Mutational analysis of a minibinder against an OmpA-like domain

The surface covered by the binder consisted mainly of two helices and their adjoining loops in a bacterial OmpA-like domain-containing protein, where aromatic and aliphatic side chains formed a patch bordered by charged residues. All structures and effects described here came from computational prediction, and none was confirmed by experiment.

Target sequence: MAVDANGCPLVEEIRAELVLEGVTFASGKAELKSESFAVLDRVATSLIAWPLVEIEIQGHTDSTGGAEMNRQLSARRAEAVRDYLMLKGVAGHRMTAVGYGEDDPIANNNTREGRAMNRRVALVRMDKTE

Starting sequence of the 64-residue binder: SEEQEKQEKLMEAAYKVFLAFKKLVEKAKDNPKLRKKLKKSYEKVAKKFEKQGIPIGPPELLKQ

Predicted structure:
């Protein structure tokens, strides 16, 4: 993950999905744990420094449980991230929160490690960069 | 560090306040007088957090 001199994500440099390492929730919950604040503070700082960048905040789950429940949980988790970034001063219209549930895995759901990788919050740039 | 723990607790409190006001504003979406009161209350709380070094922005529905 590209960062500036302060360790803040370089949101201008996002070319593909950026997985937010360190964003955590209690099991089955959408409320951010305070361990998440450090990485989200850095994301907010970067978004403020690059005011034309717009992002989709994507929640993802593993394949455990019901698909509709996972979609709803992931949507609420993405919204929680958007809410925290708004608290830090990022304009809400720059961010769209979307729950993907289990529908976009990046690893094998049949392994513990793959499920852990699939349980993630990711950022994707939505503004056009040609 | 003791200062880091203090700031983390303040941010956690600020986040909880933000979420509480967001829920109240959503419930008051059909009550403009109540939303105006909620905006004033949030501004007072936000001022207290700002004095402690934690500037915070309002929930989306209070920006009007």
């Amino acid at each position: 993950m590209a960062v500036d001199a302060n360790g803040c994500p370089l949101v201008e440099e996002i070319r593909a999905e950026l997985v937010l390492e360190g964003v955590t929730f209690a099991s089955g919950k959408a409320e951010l744990k305070s361990e998440s604040f450090a990485v989200l503070d850095r994301v907010a700082t970067s978004l403020i420094a690059w005011p034309l960048v717009e992002i989709e905040i994507q929640g993802h789950t593993d394949s455990t449980g019901g698909a509709e429940m996972n979609r709803q949980l992931s949507a609420r988790r993405a919204e929680a991230v958007r809410d925290y970034l708004m608290l830090k001063g990022v304009a809400g219209h720059r961010m769209t929160a979307v729950g993907y549930g289990e529908d976009d895995p990046i690893a094998n759901n049949n392994t513990r490690e793959g499920r852990a990788m699939n349980r993630r919050v990711a950022l994707v740039r939505m503004d056009k960069t040609e | 560090s003791e200062e880091q723990e203090k700031q983390e607790k303040l941010m956690e409190a600020a986040y909880k306040v933000f979420l509480a006001f967001k829920k109240l504003v959503e419930k008051a979406k059909d009550n403009p007088k109540l939303r105006k009161k909620l905006k004033k209350s949030y501004e007072k709380v936000a001022k207290k957090f700002e004095k402690q070094g934690i500037p915070i922005g309002p929930p989306e529905l209070l920006k009007q």

In the starting model, the binder's first helix laid M11, Y15 and F18 across a patch that included target L32, F37, Y84, M86 and L87. A binder loop added I56, G57 and E60. Each round was compared with the parent sequence, meaning the best design up to that point, and all mutations were in the binder.

Round 1 introduced L19N+K22Q into the first helix. L19 had grazed target E31 and D83, while K22 had rested against target D83 and formed salt bridges with it and E79. The variant's predicted affinity for the target decreased sharply, and it was discarded. No reliable binding arrangement emerged. Losing a positive charge beside two carboxylates was a plausible cause, although the mutations were not tested separately.

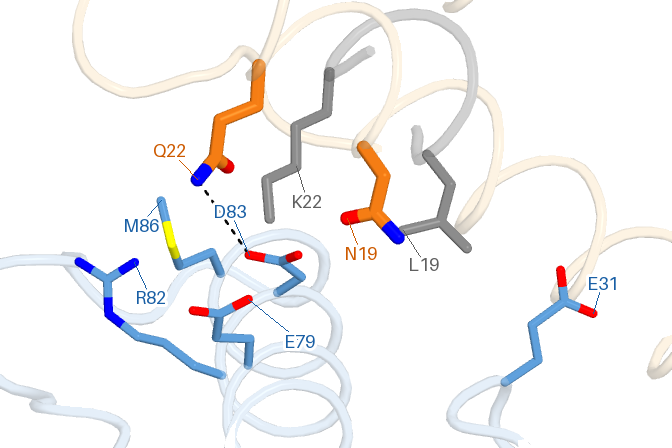
L19N+K22Q is shown with old side chains in gray, new ones in orange and target E31, E79, R82, D83 and M86 in blue. Throughout, dashed lines are the polar contacts of just the one model drawn; the text follows the consensus of the predictions, so the two can differ.

Round 2 tested K16Y, at a first-helix position without persistent target contact. There was reason to expect that K16Y made binding weaker, so the parent sequence stood. The tyrosine only brushed target E31, which did not explain the loss.

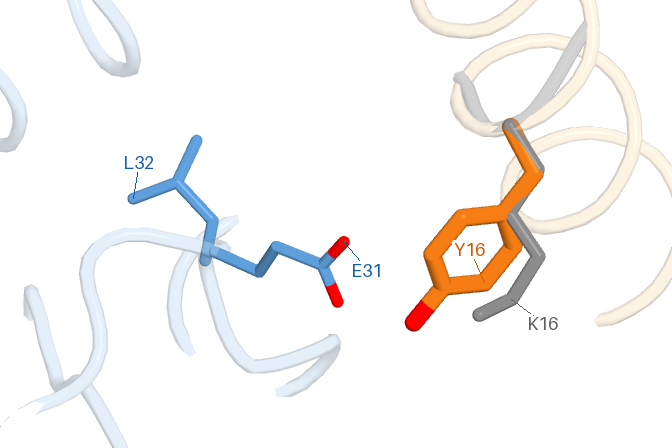
K16Y is shown near target E31 and L32.

Round 3 combined M11Y+F18Y+L19K+A20E. M11 had lain against target F37 and Y84, and F18 against target D83, M86 and L87; L19 had made only glancing contacts, and A20 no lasting ones. Carrying these mutations, the binder was predicted to be severely impaired relative to the parent sequence, which was kept. The variant could not be placed with confidence. Added bulk and polarity at the hydrophobic patch may have contributed, but no single mutation could be blamed.

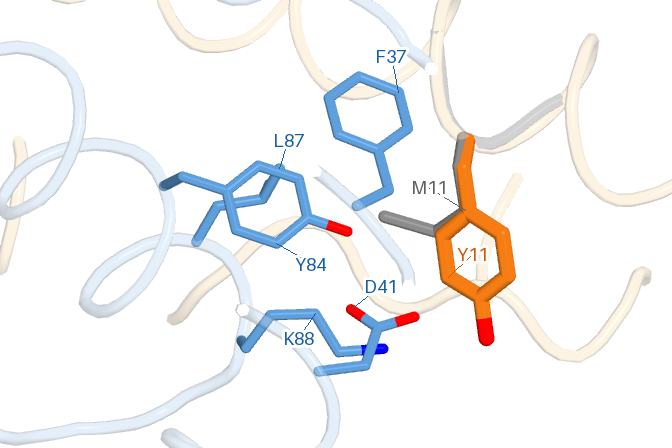
M11Y is shown with target F37, Y84 and K88, with the variant laid onto the earlier design's pose.

In round 4, F18P replaced the ring that covered target D83, M86 and L87. The sequence containing F18P was predicted to bind far more loosely and was dropped. Its position on the target was uncertain. Proline lacks both the broad ring and the backbone amide hydrogen used within a helix, so packing and helix shape may both have suffered.

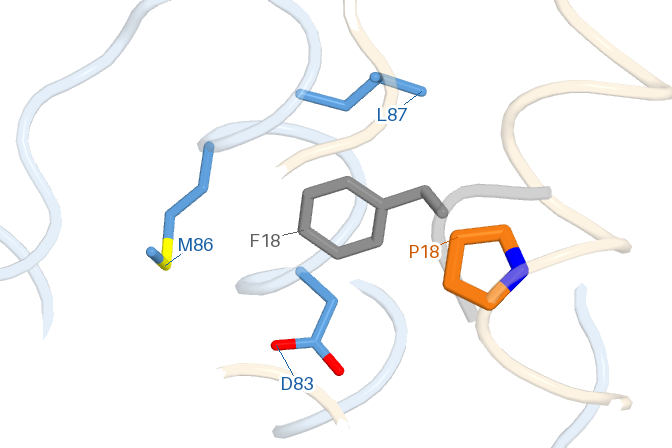
F18P is shown against target D83, M86 and L87.

Round 5 tested M11L, where methionine had contacted target F37 and Y84. The variant's computed affinity was essentially maintained, and the parent sequence was retained. Leucine kept the contact with F37 alone, suggesting that reaching Y84 from this position was dispensable.

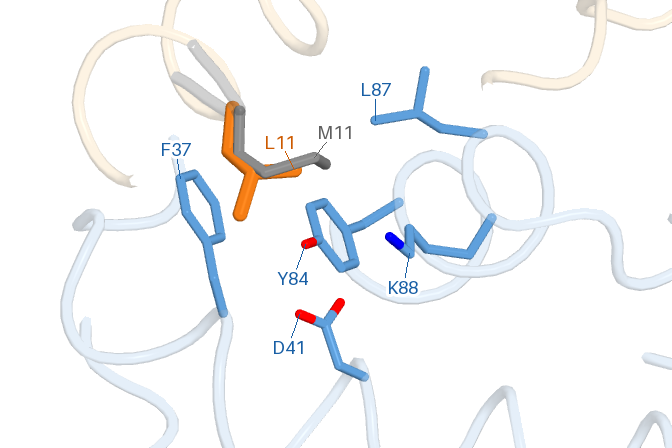
M11L is shown among target F37, Y84 and K88.

Round 6 replaced the same methionine, beside target F37 and Y84, through M11F. The prediction gave reason to expect much weaker binding, and M11 stayed. No dependable complex was obtained. Since leucine was tolerated, a rigid aromatic ring was probably too bulky here, a reading also compatible with the earlier variant containing M11Y.

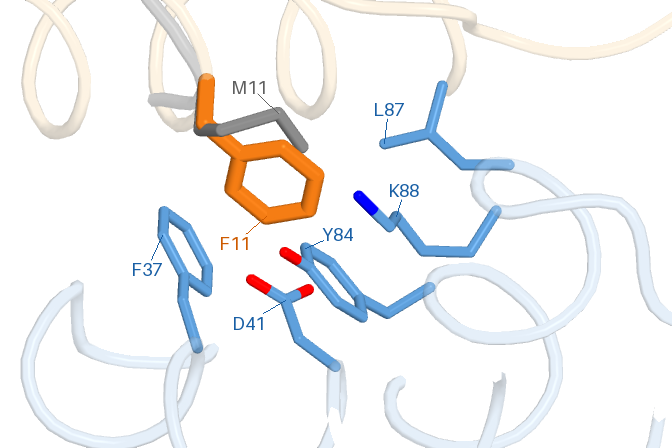
M11F is shown with target F37, Y84 and K88, with the variant superimposed on the earlier design's pose.

Round 7 introduced K22R+E60L. K22 had paired with target E79 and D83, and loop residue E60 had paired with target R82 while resting on M86. With both mutations, the binder was greatly impaired in modelled binding, and neither was kept. The binding arrangement was unresolved. Leucine could not replace the glutamate's salt bridge, and arginine, though still positive, may have fitted differently from lysine.

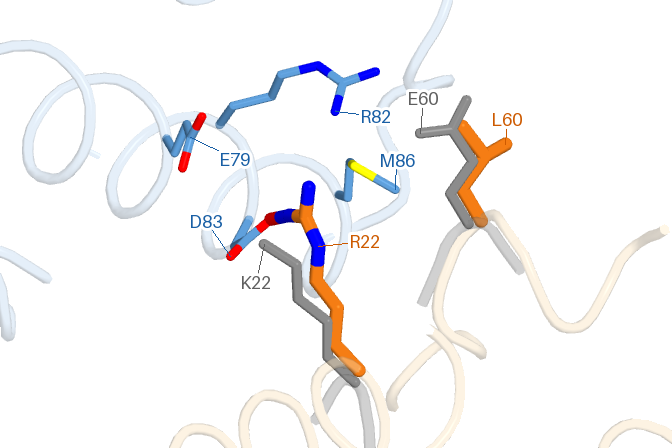
K22R+E60L is shown with target E79, R82, D83 and M86.

Round 8 tested G57A in the loop, where the glycine backbone had hydrogen-bonded to the backbone of target L87. The sequence containing G57A was predicted to bind far more tightly and became the parent sequence. That bond persisted, and new hydrogen bonds ran from binder Y15 and E60 to the backbones of target A80 and G92, respectively. Alanine permits fewer backbone conformations than glycine and may have steadied the loop in a shape suited to the target.

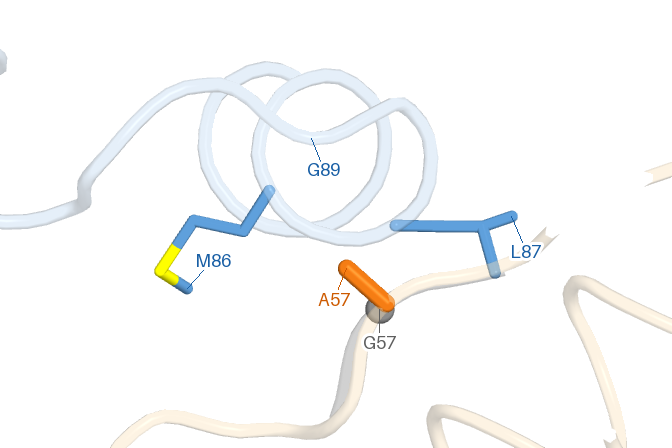
G57A is shown beside target M86, L87 and G89.

Round 9 introduced L19F at a leucine that now rested against target D83. The variant's predicted affinity fell steeply, and L19 was retained. The model offered no trustworthy placement, but a larger ring may have been hard to accommodate beside the aspartate.

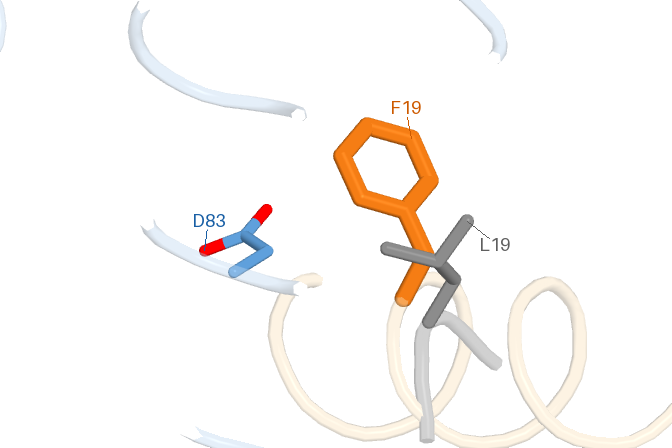
L19F is shown next to target D83.

Round 10 combined Y15F+N31D. Y15 had contacted target L32, F37, D83, Y84 and L87 and hydrogen-bonded to the A80 backbone, whereas loop residue N31 had no regular target partner. There was reason to expect stronger binding, and both mutations were carried forward. F15 kept those contacts except for F37 and the hydrogen bond, and D31 stayed off the interface. Burying the hydroxyl may have cost more than its bond returned, although N31D could have contributed indirectly.

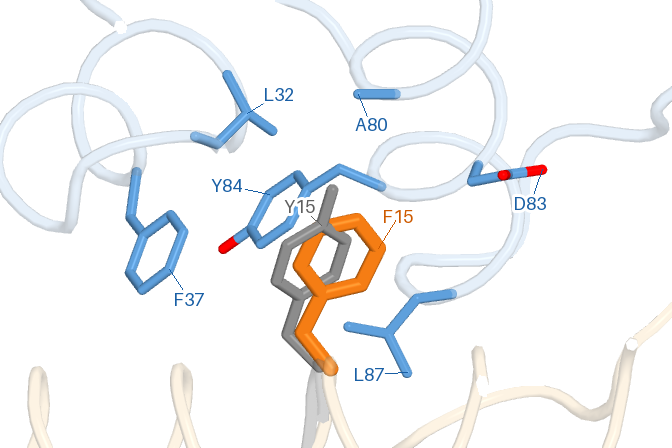
Y15F is shown among target L32, F37, A80, D83, Y84 and L87.

Round 11 tested M11N, with methionine still lying against target F37 and Y84. Carrying M11N, the binder was about unchanged in predicted binding relative to the parent sequence, which remained in place. Asparagine touched target F37 and hydrogen-bonded to K88, so a polar interaction may have offset the lost hydrophobic contact.

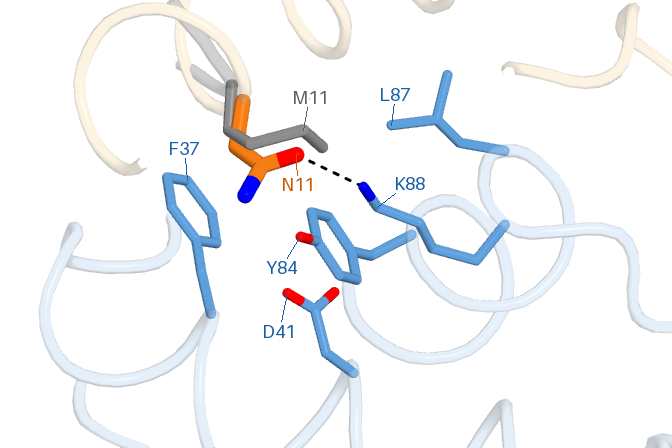
M11N is shown near target F37, Y84 and K88.

Round 12 introduced E3A+E8Q+M11N+E12M along the first helix. E3 had lacked lasting contacts, E8 had skimmed target S34 and F37, and M11 had met target F37 and Y84. E12 had touched target F37 while lying near the like-charged E31. The resulting sequence bound more tightly in the prediction and became the parent sequence. Q8 settled against target S34, M12 covered target S34 and F37, and N11 again engaged target F37 and K88. Binder A14 also gained contact with target L87. Because M11N alone had been neutral, reduced charge repulsion and added packing were plausible explanations, though neither was isolated.

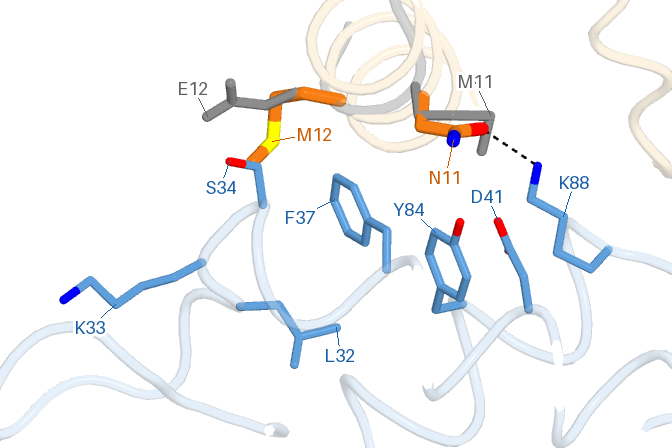
M11N+E12M is shown with target S34, F37, Y84 and K88.

Round 13 tested I56L at a loop residue that leaned on target L87. The variant's computed affinity decreased greatly, and I56 was kept. Leucine still reached L87, but binder A14 no longer did. Moving the side-chain branch may have altered how the loop and helix fitted together around this target residue.

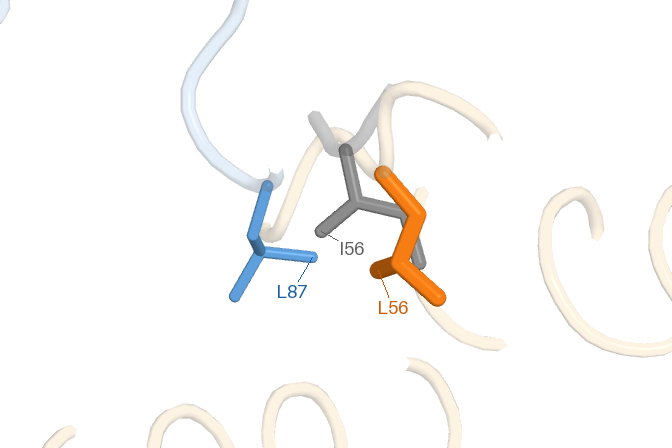
I56L is shown against target L87.

Round 14 combined A14M+E60P. A14 had touched target L87, while E60 had formed a salt bridge with target R82, lain against M86 and hydrogen-bonded to the G92 backbone. Much weaker binding was expected from the model, and the pair was discarded. M14 still met L87, but P60 held no stable target contact. Loss of the glutamate's interactions was a likely cause, although crowding by methionine could not be excluded.

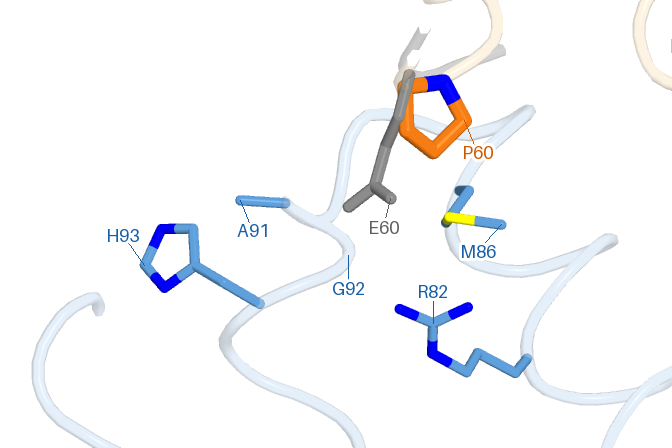
E60P is shown with target R82, M86 and G92.

Round 15 reversed a charge through E5K, at a first-helix position outside the interface. Carrying E5K, the binder was essentially unchanged in predicted binding, and the parent sequence stood. Lysine likewise found no consistent partner, presumably being too distant from the target to matter.

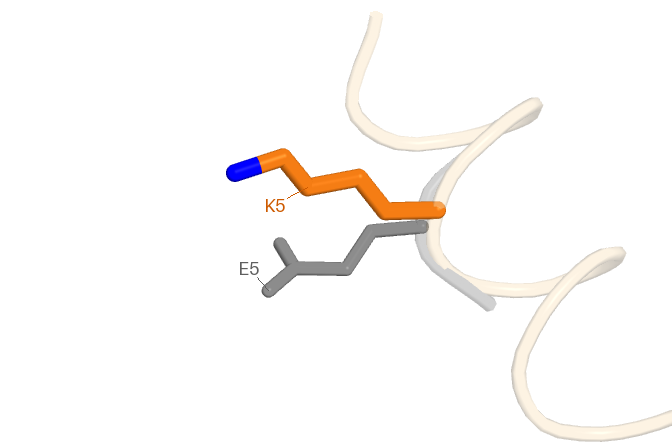
E5K is shown with no target residue close enough to be drawn.

Round 16 introduced M12W+A14L+F18L+K22R. M12 had contacted target S34 and F37, A14 target L87, and F18 target D83, M86 and L87, while K22 had bridged to target E79 and D83. This sequence was predicted to bind far more loosely and was set aside. No convincing arrangement was found. Enlarging three side chains while removing the F18 ring may have spoiled the fit, but their individual effects were unknown.

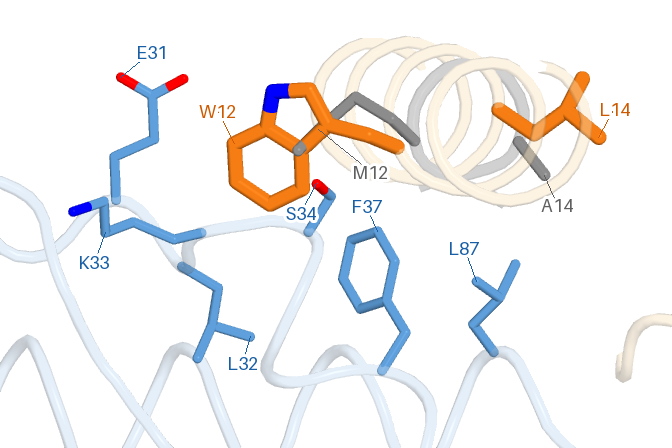
M12W+A14L is shown with target S34, F37 and L87, with the variant laid onto the earlier design's pose.

Round 17 tested A20K+V25A, at first-helix positions that had made no sustained target contact. The variant's predicted affinity increased, and it became the parent sequence. Neither new residue engaged the target, so the contacts did not explain the gain. An effect on helix stability or overall charge was possible.

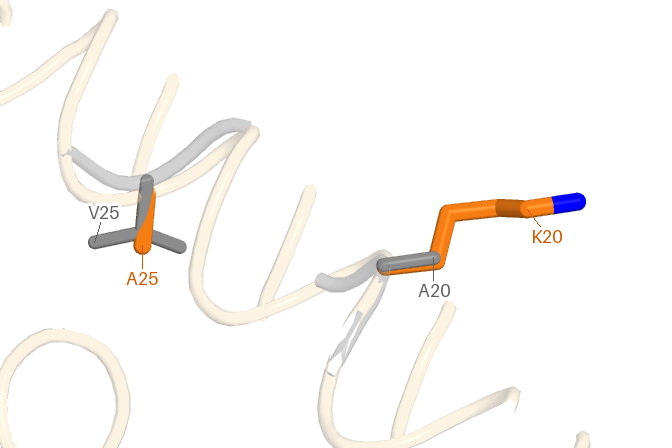
A20K+V25A is shown with no target residue near enough to appear.

Round 18 introduced M12K, where methionine had covered target S34 and F37. There was reason to expect binding that was neither appreciably stronger nor weaker, and M12 was retained. Lysine kept the F37 contact, and binder N11 gained one with target Y84. The aliphatic part of lysine probably stood in for methionine.

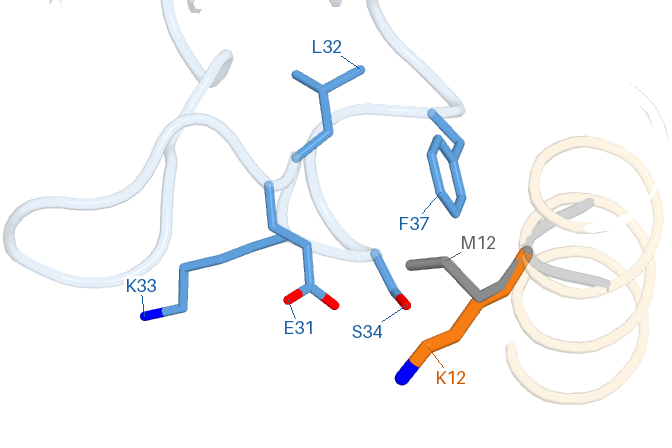
M12K is shown near target E31, S34 and F37.

The best design overall came from round 17 and carried E3A+E8Q+M11N+E12M+Y15F+A20K+V25A+N31D+G57A. It was predicted to bind far better than the starting design, and its interface was modelled with confidence.

Final sequence: SEAQEKQQKLNMAAFKVFLKFKKLAEKAKDDPKLRKKLKKSYEKVAKKFEKQGIPIAPPELLKQ

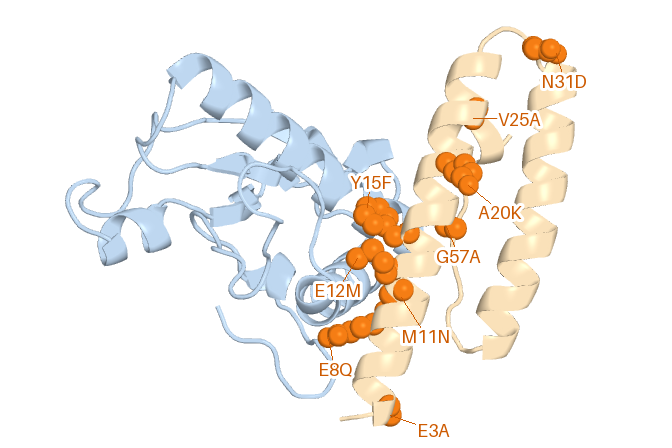
The whole final complex is shown with the target in pale blue, the binder in pale orange and side chains that differ from the start as orange spheres.

Taken together, the predictions favored a binder that surrounded target L87 with closely fitted nonpolar residues: phenylalanines at positions 15 and 18, alanine at 14 and isoleucine at 56. Alanine at 57, whose backbone bonded to that of target L87, gave the only gain traceable to a single mutation. At one edge, the favored design placed L19 and a positive K22 against target D83, with E60 against target M86 and the G92 backbone; the earlier salt bridges to target E79 and R82 were absent from the final model. Near target S34 and F37, it used a neutral glutamine at 8 and allowed more variety, accepting methionine, leucine or asparagine at 11 and methionine or lysine at 12.

The predictions disfavored phenylalanine at binder positions 11 and 19, tyrosine at 16, proline at 18 and leucine at 56. Less certainly, because the evidence came from combined mutations, they also argued against enlarging A14, replacing K22 or E60, and leaving a negative charge near target E31.